Client: Which surface of the target does this antibody Fv cover?

Consultant: A patch of loops and helices, rich in charged side chains, on 5-carboxymethyl-2-hydroxymuconate isomerase from Microbulbifer. Every structure, gain, loss and neutral effect here is a computed estimate, not a measurement.

Client: The target is: MPHCVIHCPSVFIKEVDISALMTAVYHAAESSGLFKQGDIKVRIMPTEYYLVGHTSAVFAHLECSLLSGRTLEQRQNLSQLLTKAMCESLPGVETLSVEVREIVKSAYCNREALEVTDK

The starting Fv, numbered sequentially along each chain (HC heavy, LC light), is: VH: QVQLQQSGPGLVKPSQTLSLTCGISGDSVSSIDSAWNWLRQSPSRGLEWLGRTYFLRKWSNDYAVSMKSRITINPDTSRNQFSLQLNSVTPEDTAVYYCARAYDFLGDGNHDGLDVWGRGTLVTVSS VL: QSVLTQPPSASGTPGQRVTISCSGSSSLIEDGEVNWYQQVPGKPPKLLIYYDNRRYSGVSDRFSGSKSGTSASLAISGLQSEDEADYYCEALEVELSALVFGGGTKLTVL

Predicted starting complex, target first:
């Protein structure tokens, strides 16, 4: 946590420096100060079939899921940092958006949570 | 095992500054897994959260709205402790003061649940 | 500013099940997570339950937490004399980054 999932056309795999894009998103999320160093997960979800309006114009959309407990101001700042990193990495992509979503803590579990319970 | 050792004077005069210190053993004040809280408890007010300090990529402080004008919480990494200063005290600030650790149970950078507490320090504000 | 409301007292006899309620706004309870603490007289509070229903390490499985709407509950089954204590609920007021405690419930074991 957080999970940063980048949706983009599958053609980006060969035409965009995907490693640099993921690294830029990682550093943007890190710069927010909300997360532990090393906890930020970034991945690409290539999309084979899509429309942008009535055209095949390229797009990029980042879904950043984080656990509840951050303020609206913190989430707004995070979305702006991520959007800036995406824009700088993808200067030719006009249709570009970022969403920050909250996950309910009481329904969420991970390895660390199980280790604390077992203590 | 994490333990918290509180120290500070038990009697403070009105208009002066209340100053308490909480020493930490078994954990680090700069641990990214922990946040360091001050609370107080009195018969009339019950249990009140005052504020916290914590480090993720920088030091951050959060303070109760009612306390923001008078409170300061500072970490001391060299002594592995954190302090409370409450300015301009009145008799209504008489309480048992606690320091407590909030732990990051999900490993996500949120510090939740006050799992380790100091023994408490009764501070009386009286002339 | 935000308030968590608990009954001031509760009672039960040994072996019975007792519940202690905690009510508040949707932002504190329904959309957030509730923690529960036990305080024996003369001692600091102890964490019992975090994230609504998870028992802290070393806490007996006689203690359980639940939540429905804007009300959270701590249940104590198989009531024992050592359960006589004050019980507090707590939640995060997210937009203020501030912890809010309930007024506490004094549990008496008859």
């Amino acid at each position: 946590m957080p999970h940063c999932v980048i949706h983009c056309p599958s053609v980006f795999i060969k035409e965009v420096d995907i490693s640099a894009l993921m690294t830029a998103v990682y550093h943007a999320a890190e710069s927010s100060g909300l997360f532990k160093q090393g906890d930020i997960k970034v991945r690409i979800m290539p999309t084979e079939y899509y429309l942008v309006g009535h055209t095949s114009a390229v797009f990029a959309h980042l879904e950043c899921s984080l656990l509840s407990g951050r303020t609206l101001e913190q989430r707004q700042n995070l979305s702006q940092l991520l959007t800036k990193a995406m824009c700088e990495s993808l200067p030719g992509v006009e249709t570009l958006s970022v969403e920050v979503r909250e996950i309910v803590k009481s329904a969420y579990c991970n390895r660390e949570a199980l280790e604390v319970t077992d203590k | 095992q994490v333990q918290l050792q509180q120290s500070g004077p038990g009697l403070v005069k009105p208009s002066q500054t209340l100053s308490l210190t909480c020493g930490i053993s078994g954990d680090s004040v700069s641990s990214i897994d922990s946040a360091w809280n001050w609370l107080r408890q009195s018969p009339s007010r019950g249990l009140e959260w005052l504020g916290r300090t914590y480090f993720l990529r920088k030091w951050s402080n959060d303070y109760a709205v009612s306390m923001k004008s008078r409170i300061t919480i500072n970490p001391d990494t060299s002594r592995n402790q954190f302090s409370l200063q409450l300015n301009s005290v009145t008799p209504e600030d008489t309480a048992v003061y606690y320091c407590a650790r909030a732990y990051d149970f999900l490993g996500d950078g949120n510090h939740d649940g006050l799992d380790v507490w100091g023994r408490g320090t009764l501070v009386t504000v009286s002339s | 500013q935000s308030v968590l409301t608990q009954p001031p007292s509760a009672s039960g006899t040994p072996g019975q099940r007792v519940t202690i309620s905690c009510s508040g706004s949707s932002s504190l309870i329904e959309d957030g997570e509730v923690n529960w603490y036990q305080q024996v007289p003369g001692k600091p509070p102890k964490l019992l339950i975090y994230y609504d229903n998870r028992r802290y390490s070393g806490v007996s499985d006689r203690f359980s937490g639940s939540k429905s709407g804007t009300s959270a509950s701590l249940a104590i089954s198989g009531l024992q004399s050592e359960d006589e204590a004050d019980y507090y609920c707590e939640a995060l007021e997210v937009e203020l980054s501030a912890l809010v405690f309930g007024g506490g419930t004094k549990l008496t074991v008859l």

The first mutant changes HC Asp33 to Ser, HC Leu106 to Asp, LC Tyr56 to Pro and LC Glu95 to Ala.

Consultant: Asp33 salt-bridges target Lys36, Leu106 rests on target Leu67, Lys105 and Tyr108, Glu95 meets target Thr71 and Leu72, and Tyr56 has no steady partner. The mutant is predicted to destabilize the complex greatly. No reliable pose emerges; burying a charge at 106 may contribute.

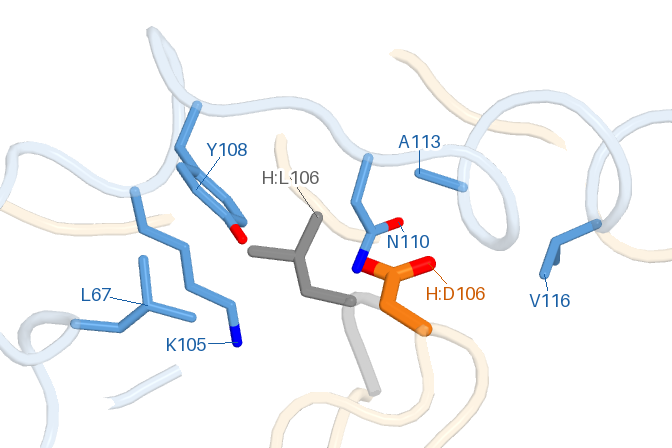
HC Leu106 to Asp beside target Leu67, Lys105 and Tyr108, with the old side chain gray, the new orange and the target blue. Each close-up shows one of several predicted models, with close polar atoms joined by dashes; the discussion ignores those that don't recur across predictions.

Client: What about HC Arg57 to Gln with HC Ser60 to Arg?

Consultant: Arg57 salt-bridges target Glu30; Ser60 lacks steady contact. The pair is predicted to be strongly beneficial and becomes the running best. Gln57 hydrogen-bonds to the target backbone at Glu30 and Phe35, and Arg60 at Gly33. These bonds apparently outweigh the salt bridge.

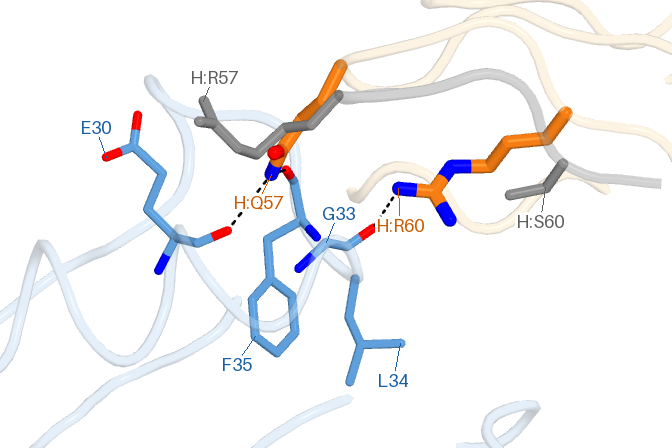
HC Arg57 to Gln and Ser60 to Arg near target Glu30, Gly33 and Phe35.

Client: HC Asp104 to Trp, HC Asn110 to Asp, LC Ser57 to Glu and LC Val94 to Asn?

Consultant: On the target, Asp104 pairs with Lys36, Asn110 meets Ser68, Arg70 and Lys105, Ser57 grazes Thr117 and Lys119, and Val94 covers Gly69. This is predicted to be highly deleterious. Without a trustworthy pose, the cause stays unclear.

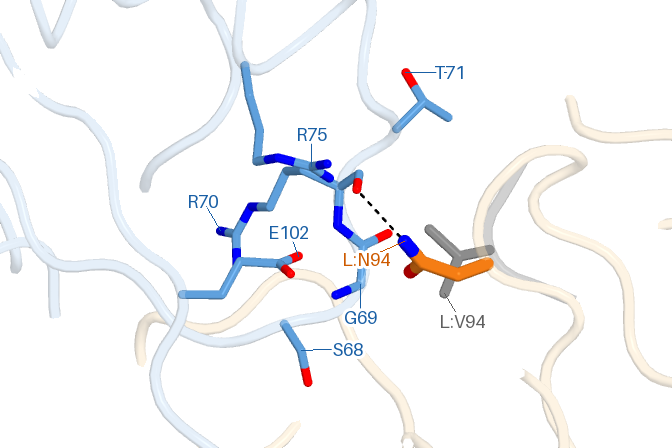
LC Val94 to Asn near target Gly69, Arg70 and Thr71.

Client: HC Ile32 to Thr and HC Asn110 to Gln?

Consultant: Ile32 leans on target Lys36; Asn110 bonds to target Ser68's backbone. The predicted effect is neutral, so the running best stands. Both replacements keep those contacts, probably explaining the tolerance.

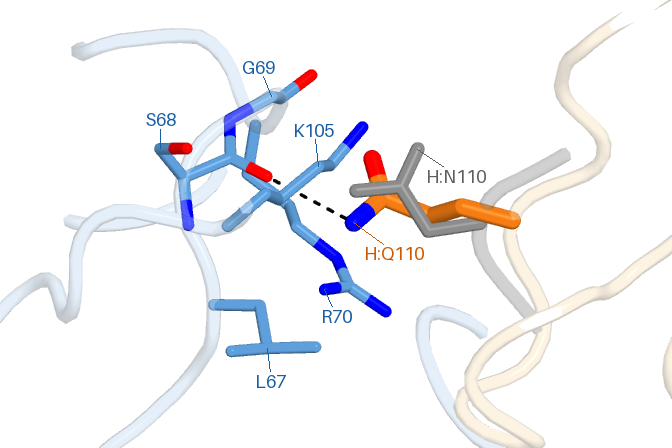
HC Asn110 to Gln beside target Ser68, Gly69 and Arg70.

Client: HC Leu56 to Phe, HC Leu106 to Val, LC Tyr51 to Leu and LC Ser57 to Thr?

Consultant: On the target, Leu56 contacts Leu34 and Lys36, Leu106 reaches Leu67, Tyr51 covers Lys105 and Ser106, and Ser57 brushes the tail. Together they are predicted to destabilize the complex. Phe56 adds Phe35, but Val106 misses Leu67 and Leu51 loses Ser106, suggesting these smaller side chains underfill the interface.

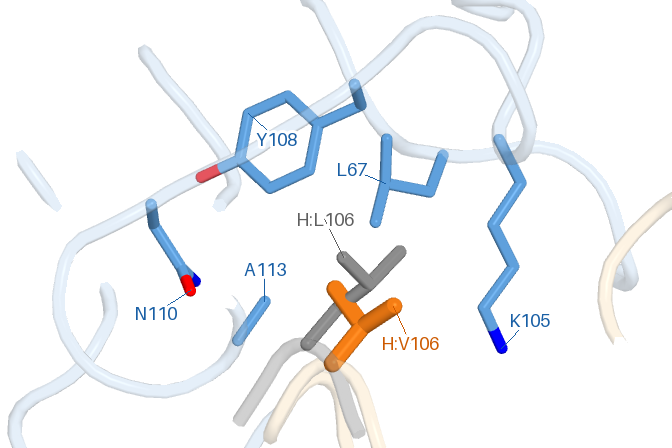
HC Leu106 to Val near target Leu67, Lys105 and Tyr108.

Client: In HC, Leu56 to Val, Leu106 to Phe, Asp108 to Ala and Asn110 to Gln?

Consultant: Both leucines fill the spots just described, Asn110 bonds to target Ser68, and Asp108 salt-bridges target Arg70. The prediction is strongly deleterious. Val56 hardly reaches the target, Phe106 leaves Leu67 and Ala108 cannot pair with Arg70. Any could matter; Gln110, tolerated earlier, is less suspect.

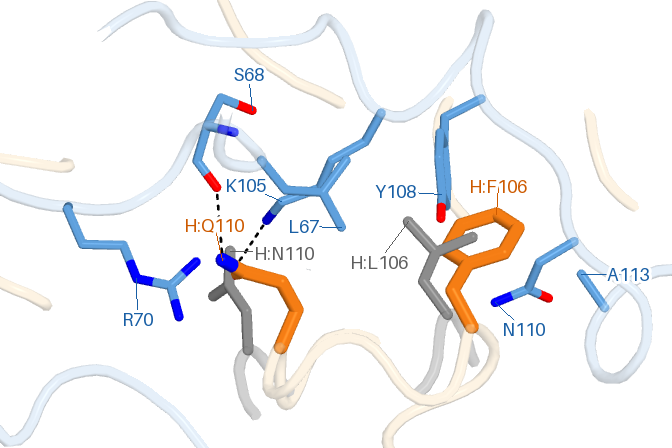
HC Leu106 to Phe and Asn110 to Gln near target Leu67, Ser68 and Tyr108.

Client: HC Gln57 to Thr, HC Phe105 to Ile and LC Tyr51 to Gln?

Consultant: Gln57 bonds to the target backbone, Phe105 covers target Val116, and Tyr51 lies against target Lys105 and Ser106. These changes are predicted to be deleterious. Ile105 retains Val116, but Gln51 loses Lys105, and Thr57, probably too short, loses its backbone bonds.

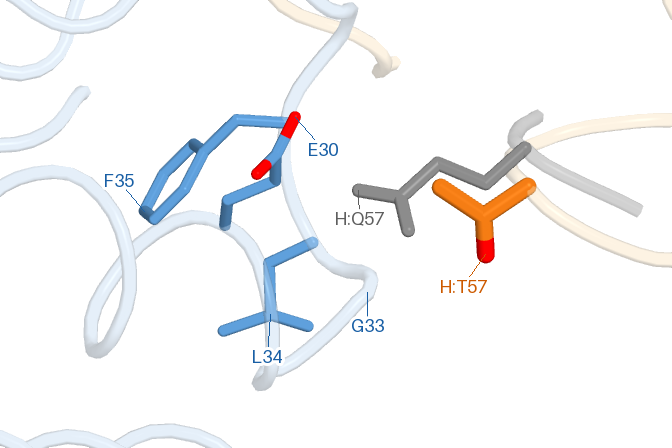
HC Gln57 to Thr near target Glu30, Gly33 and Phe35.

Client: HC Ile32 to Ser, HC Gly107 to Asn, HC Asn110 to Gln and LC Leu92 to Tyr?

Consultant: On the target, Ile32 touches Lys36, Gly107 skims Lys36 and Asp39, Asn110 meets Ser68, Arg70 and Lys105, and Leu92 grazes Gly69. This set is predicted to stabilize the complex and is carried forward. Ser32 and Tyr92 keep the old contacts, and Gln110 retains only Arg70. Asn107's new hydrogen bond to Lys36 plausibly helps, though it isn't tested alone.

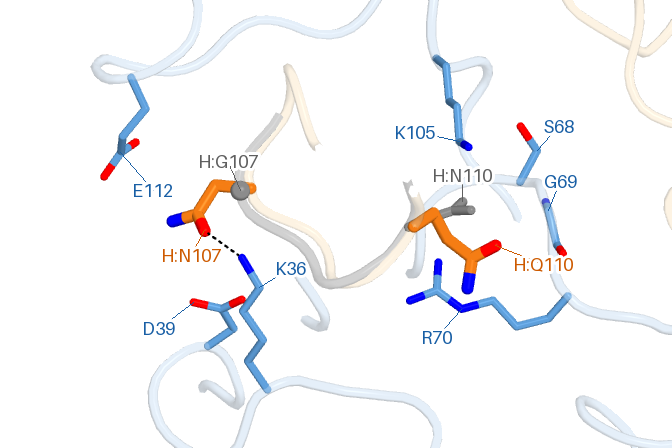
HC Asn110 to Gln and Gly107 to Asn near target Lys36, Asp39 and Arg70.

Client: HC Phe105 to Trp, LC Tyr50 to Trp and LC Tyr56 to Phe?

Consultant: Phe105 sits on target Val116, framework Tyr50 grazes target Thr117, and Tyr56 has no steady contact. The trio is predicted to be beneficial, giving a new running best. All three now surround Val116, likely shielding it from water, and Trp105's backbone bonds to target Asn110.

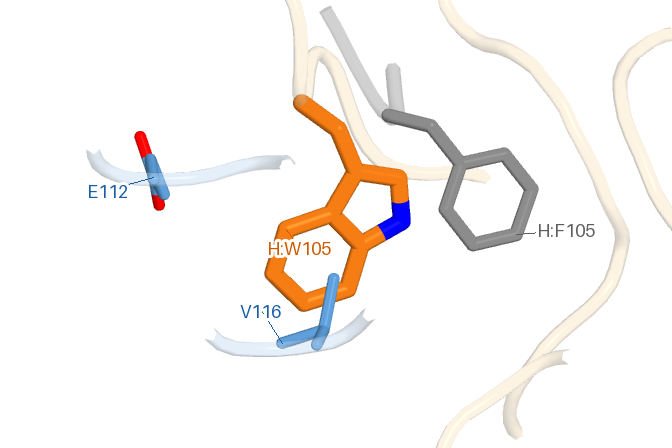
HC Phe105 to Trp beside target Glu112 and Val116.

Client: HC Ser32 to Arg, HC Gln110 to Arg and LC Tyr51 to Ala?

Consultant: On the target, Ser32 touches Lys36, Gln110 now spans Ser68 to Arg70 plus Lys105, and Tyr51 covers Lys105 and Ser106. Here the complex is predicted to be destabilized. Arg110 approaches the like-charged Arg70, while Arg32 and Ala51 make only glancing contact. Repulsion and lost packing probably combine.

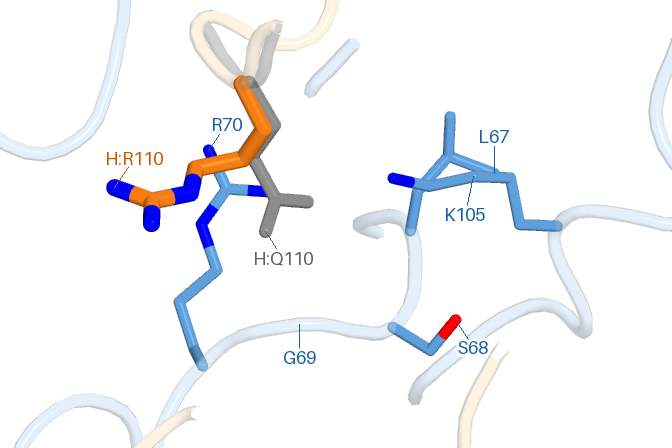
HC Gln110 to Arg near target Ser68, Arg70 and Lys105.

Client: HC Asp33 to Glu, HC Asp112 to Tyr, LC Asp52 to Leu and LC Phe56 to Leu?

Consultant: On the target, Asp33 pairs with Lys36, Asp112 with Lys105, Asp52 bonds to Ser106, and Phe56 covers Val116. A deleterious effect is predicted. Glu33 keeps its salt bridge, but Tyr112 trades one for a hydrogen bond and both leucines largely lose contact, which may explain it.

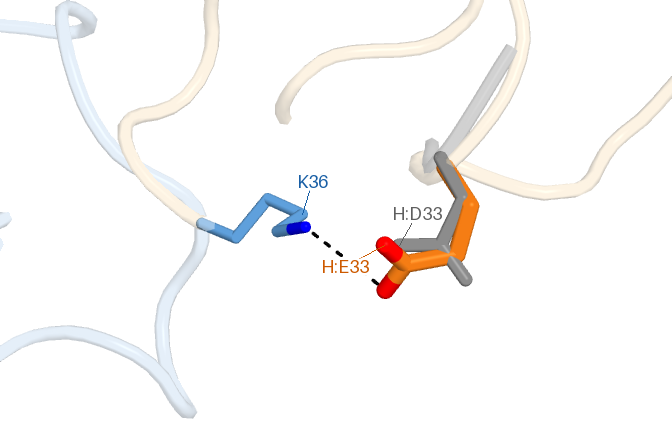
HC Asp33 to Glu beside target Lys36.

Client: In HC, Asp33 to Gln, Asp104 to Trp and Leu106 to Trp?

Consultant: Both aspartates salt-bridge target Lys36; Leu106 contacts target Leu67, Lys105 and Tyr108. This mutant is predicted to destabilize the complex severely. Gln33 offers only a hydrogen bond and Trp104 nothing steady, so Lys36 loses both salt bridges, a likely cost. Trp106 also gives up Lys105 and its backbone bond to target Asn110.

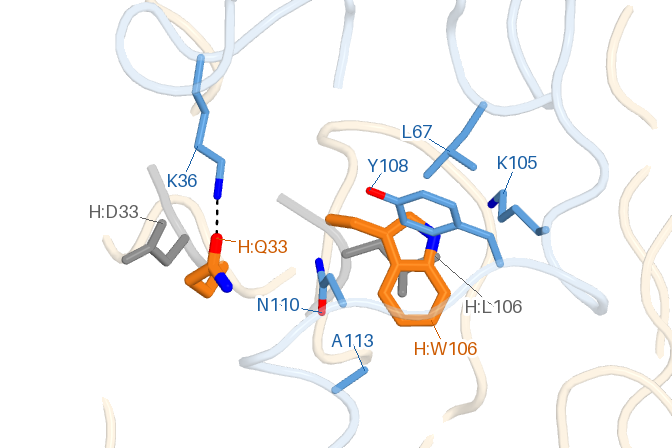
HC Leu106 to Trp and Asp33 to Gln near target Lys36, Leu67 and Tyr108.

Client: In HC, Ser32 to Arg, Leu56 to Ile and Asp108 to Thr?

Consultant: On the target, Ser32 touches Lys36, Leu56 spans Leu34 to Lys36, and Asp108 pairs with Arg70. They are predicted to be very deleterious. Arg32 still touches Lys36, but Ile56 keeps only Phe35 and Thr108 forfeits the salt bridge. As with alanine, Arg70 seems to miss its acid.

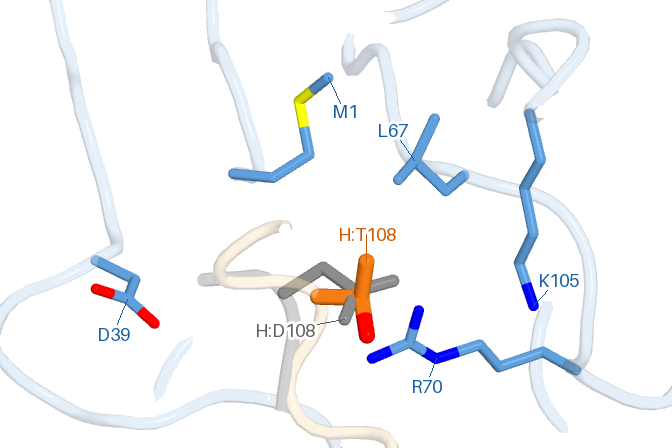
HC Asp108 to Thr near target Leu67 and Arg70.

Client: HC Asp108 to Glu, with LC Trp50 to His, Arg55 to His and Val94 to Tyr?

Consultant: On the target, Asp108 holds Arg70, Trp50 covers Val116, Arg55 bonds backbone-to-backbone with Asp118, and Val94 spans Gly69 to Thr71. A large destabilization is predicted. The pose shifts: Glu108 turns to target Met1, Tyr108 and Asn110, Tyr94 bonds to Arg70, and both histidines largely disengage. Charge alone may not suffice at 108, though the shift obscures the cause.

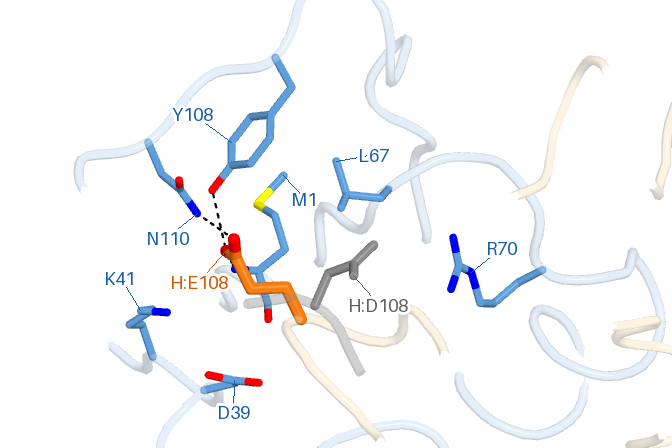
HC Asp108 to Glu near target Met1, Arg70 and Tyr108.

Client: HC Leu56 to Met, HC Tyr103 to Ser, LC Trp50 to Tyr and LC Tyr92 to Arg?

Consultant: On the target, Leu56 spans Leu34 to Lys36, Trp50 covers Val116, Tyr103 grazes Glu112 and Tyr92 grazes Gly69. The combination is predicted to be markedly deleterious. Met56 loses Leu34, the others make no steady contact, and HC Leu106 slips off target Leu67. Perhaps Tyr103 supports that loop.

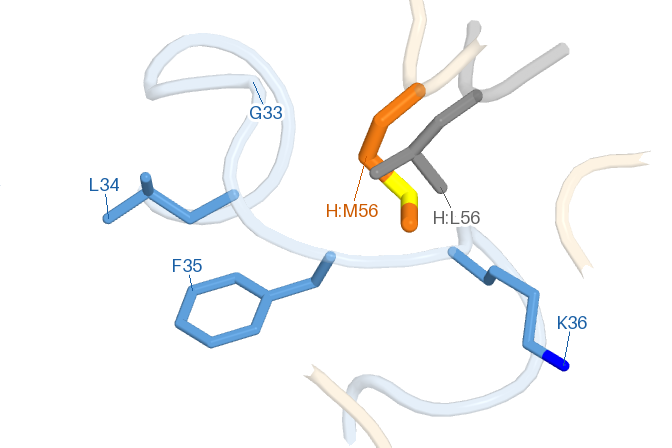
HC Leu56 to Met near target Leu34, Phe35 and Lys36.

Client: Which design comes out best overall?

Consultant: The one carrying HC Ser32, Gln57, Arg60, Trp105, Asn107 and Gln110 with LC Trp50, Phe56 and Tyr92. It is predicted to be far more stable in complex than the start, with a confidently modelled interface: VH: QVQLQQSGPGLVKPSQTLSLTCGISGDSVSSSDSAWNWLRQSPSRGLEWLGRTYFLQKWRNDYAVSMKSRITINPDTSRNQFSLQLNSVTPEDTAVYYCARAYDWLNDGQHDGLDVWGRGTLVTVSS VL: QSVLTQPPSASGTPGQRVTISCSGSSSLIEDGEVNWYQQVPGKPPKLLIWYDNRRFSGVSDRFSGSKSGTSASLAISGLQSEDEADYYCEAYEVELSALVFGGGTKLTVL

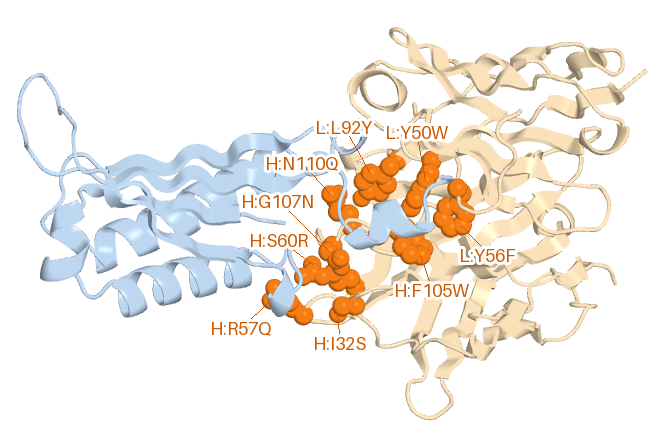
The final complex, target pale blue and binder pale orange, with side chains differing from the start as orange spheres.

Client: So what does this target want?

Consultant: The predictions favor acids facing its basic residues: HC Asp33 and Asp104 at Lys36, HC Asp108 at Arg70 and HC Asp112 at Lys105. They favor leucines at HC 56 and 106, aromatics at HC 105, LC 50 and LC 56 around target Val116, and LC Tyr51 against target Lys105. Long hydrogen-bond donors suit HC 57 and 60, and neutral amides suit HC 107 and 110. Though changes always come in groups, the predictions argue against removing those acids, reshaping the leucines, shrinking the aromatics or placing positive charge beside target Arg70.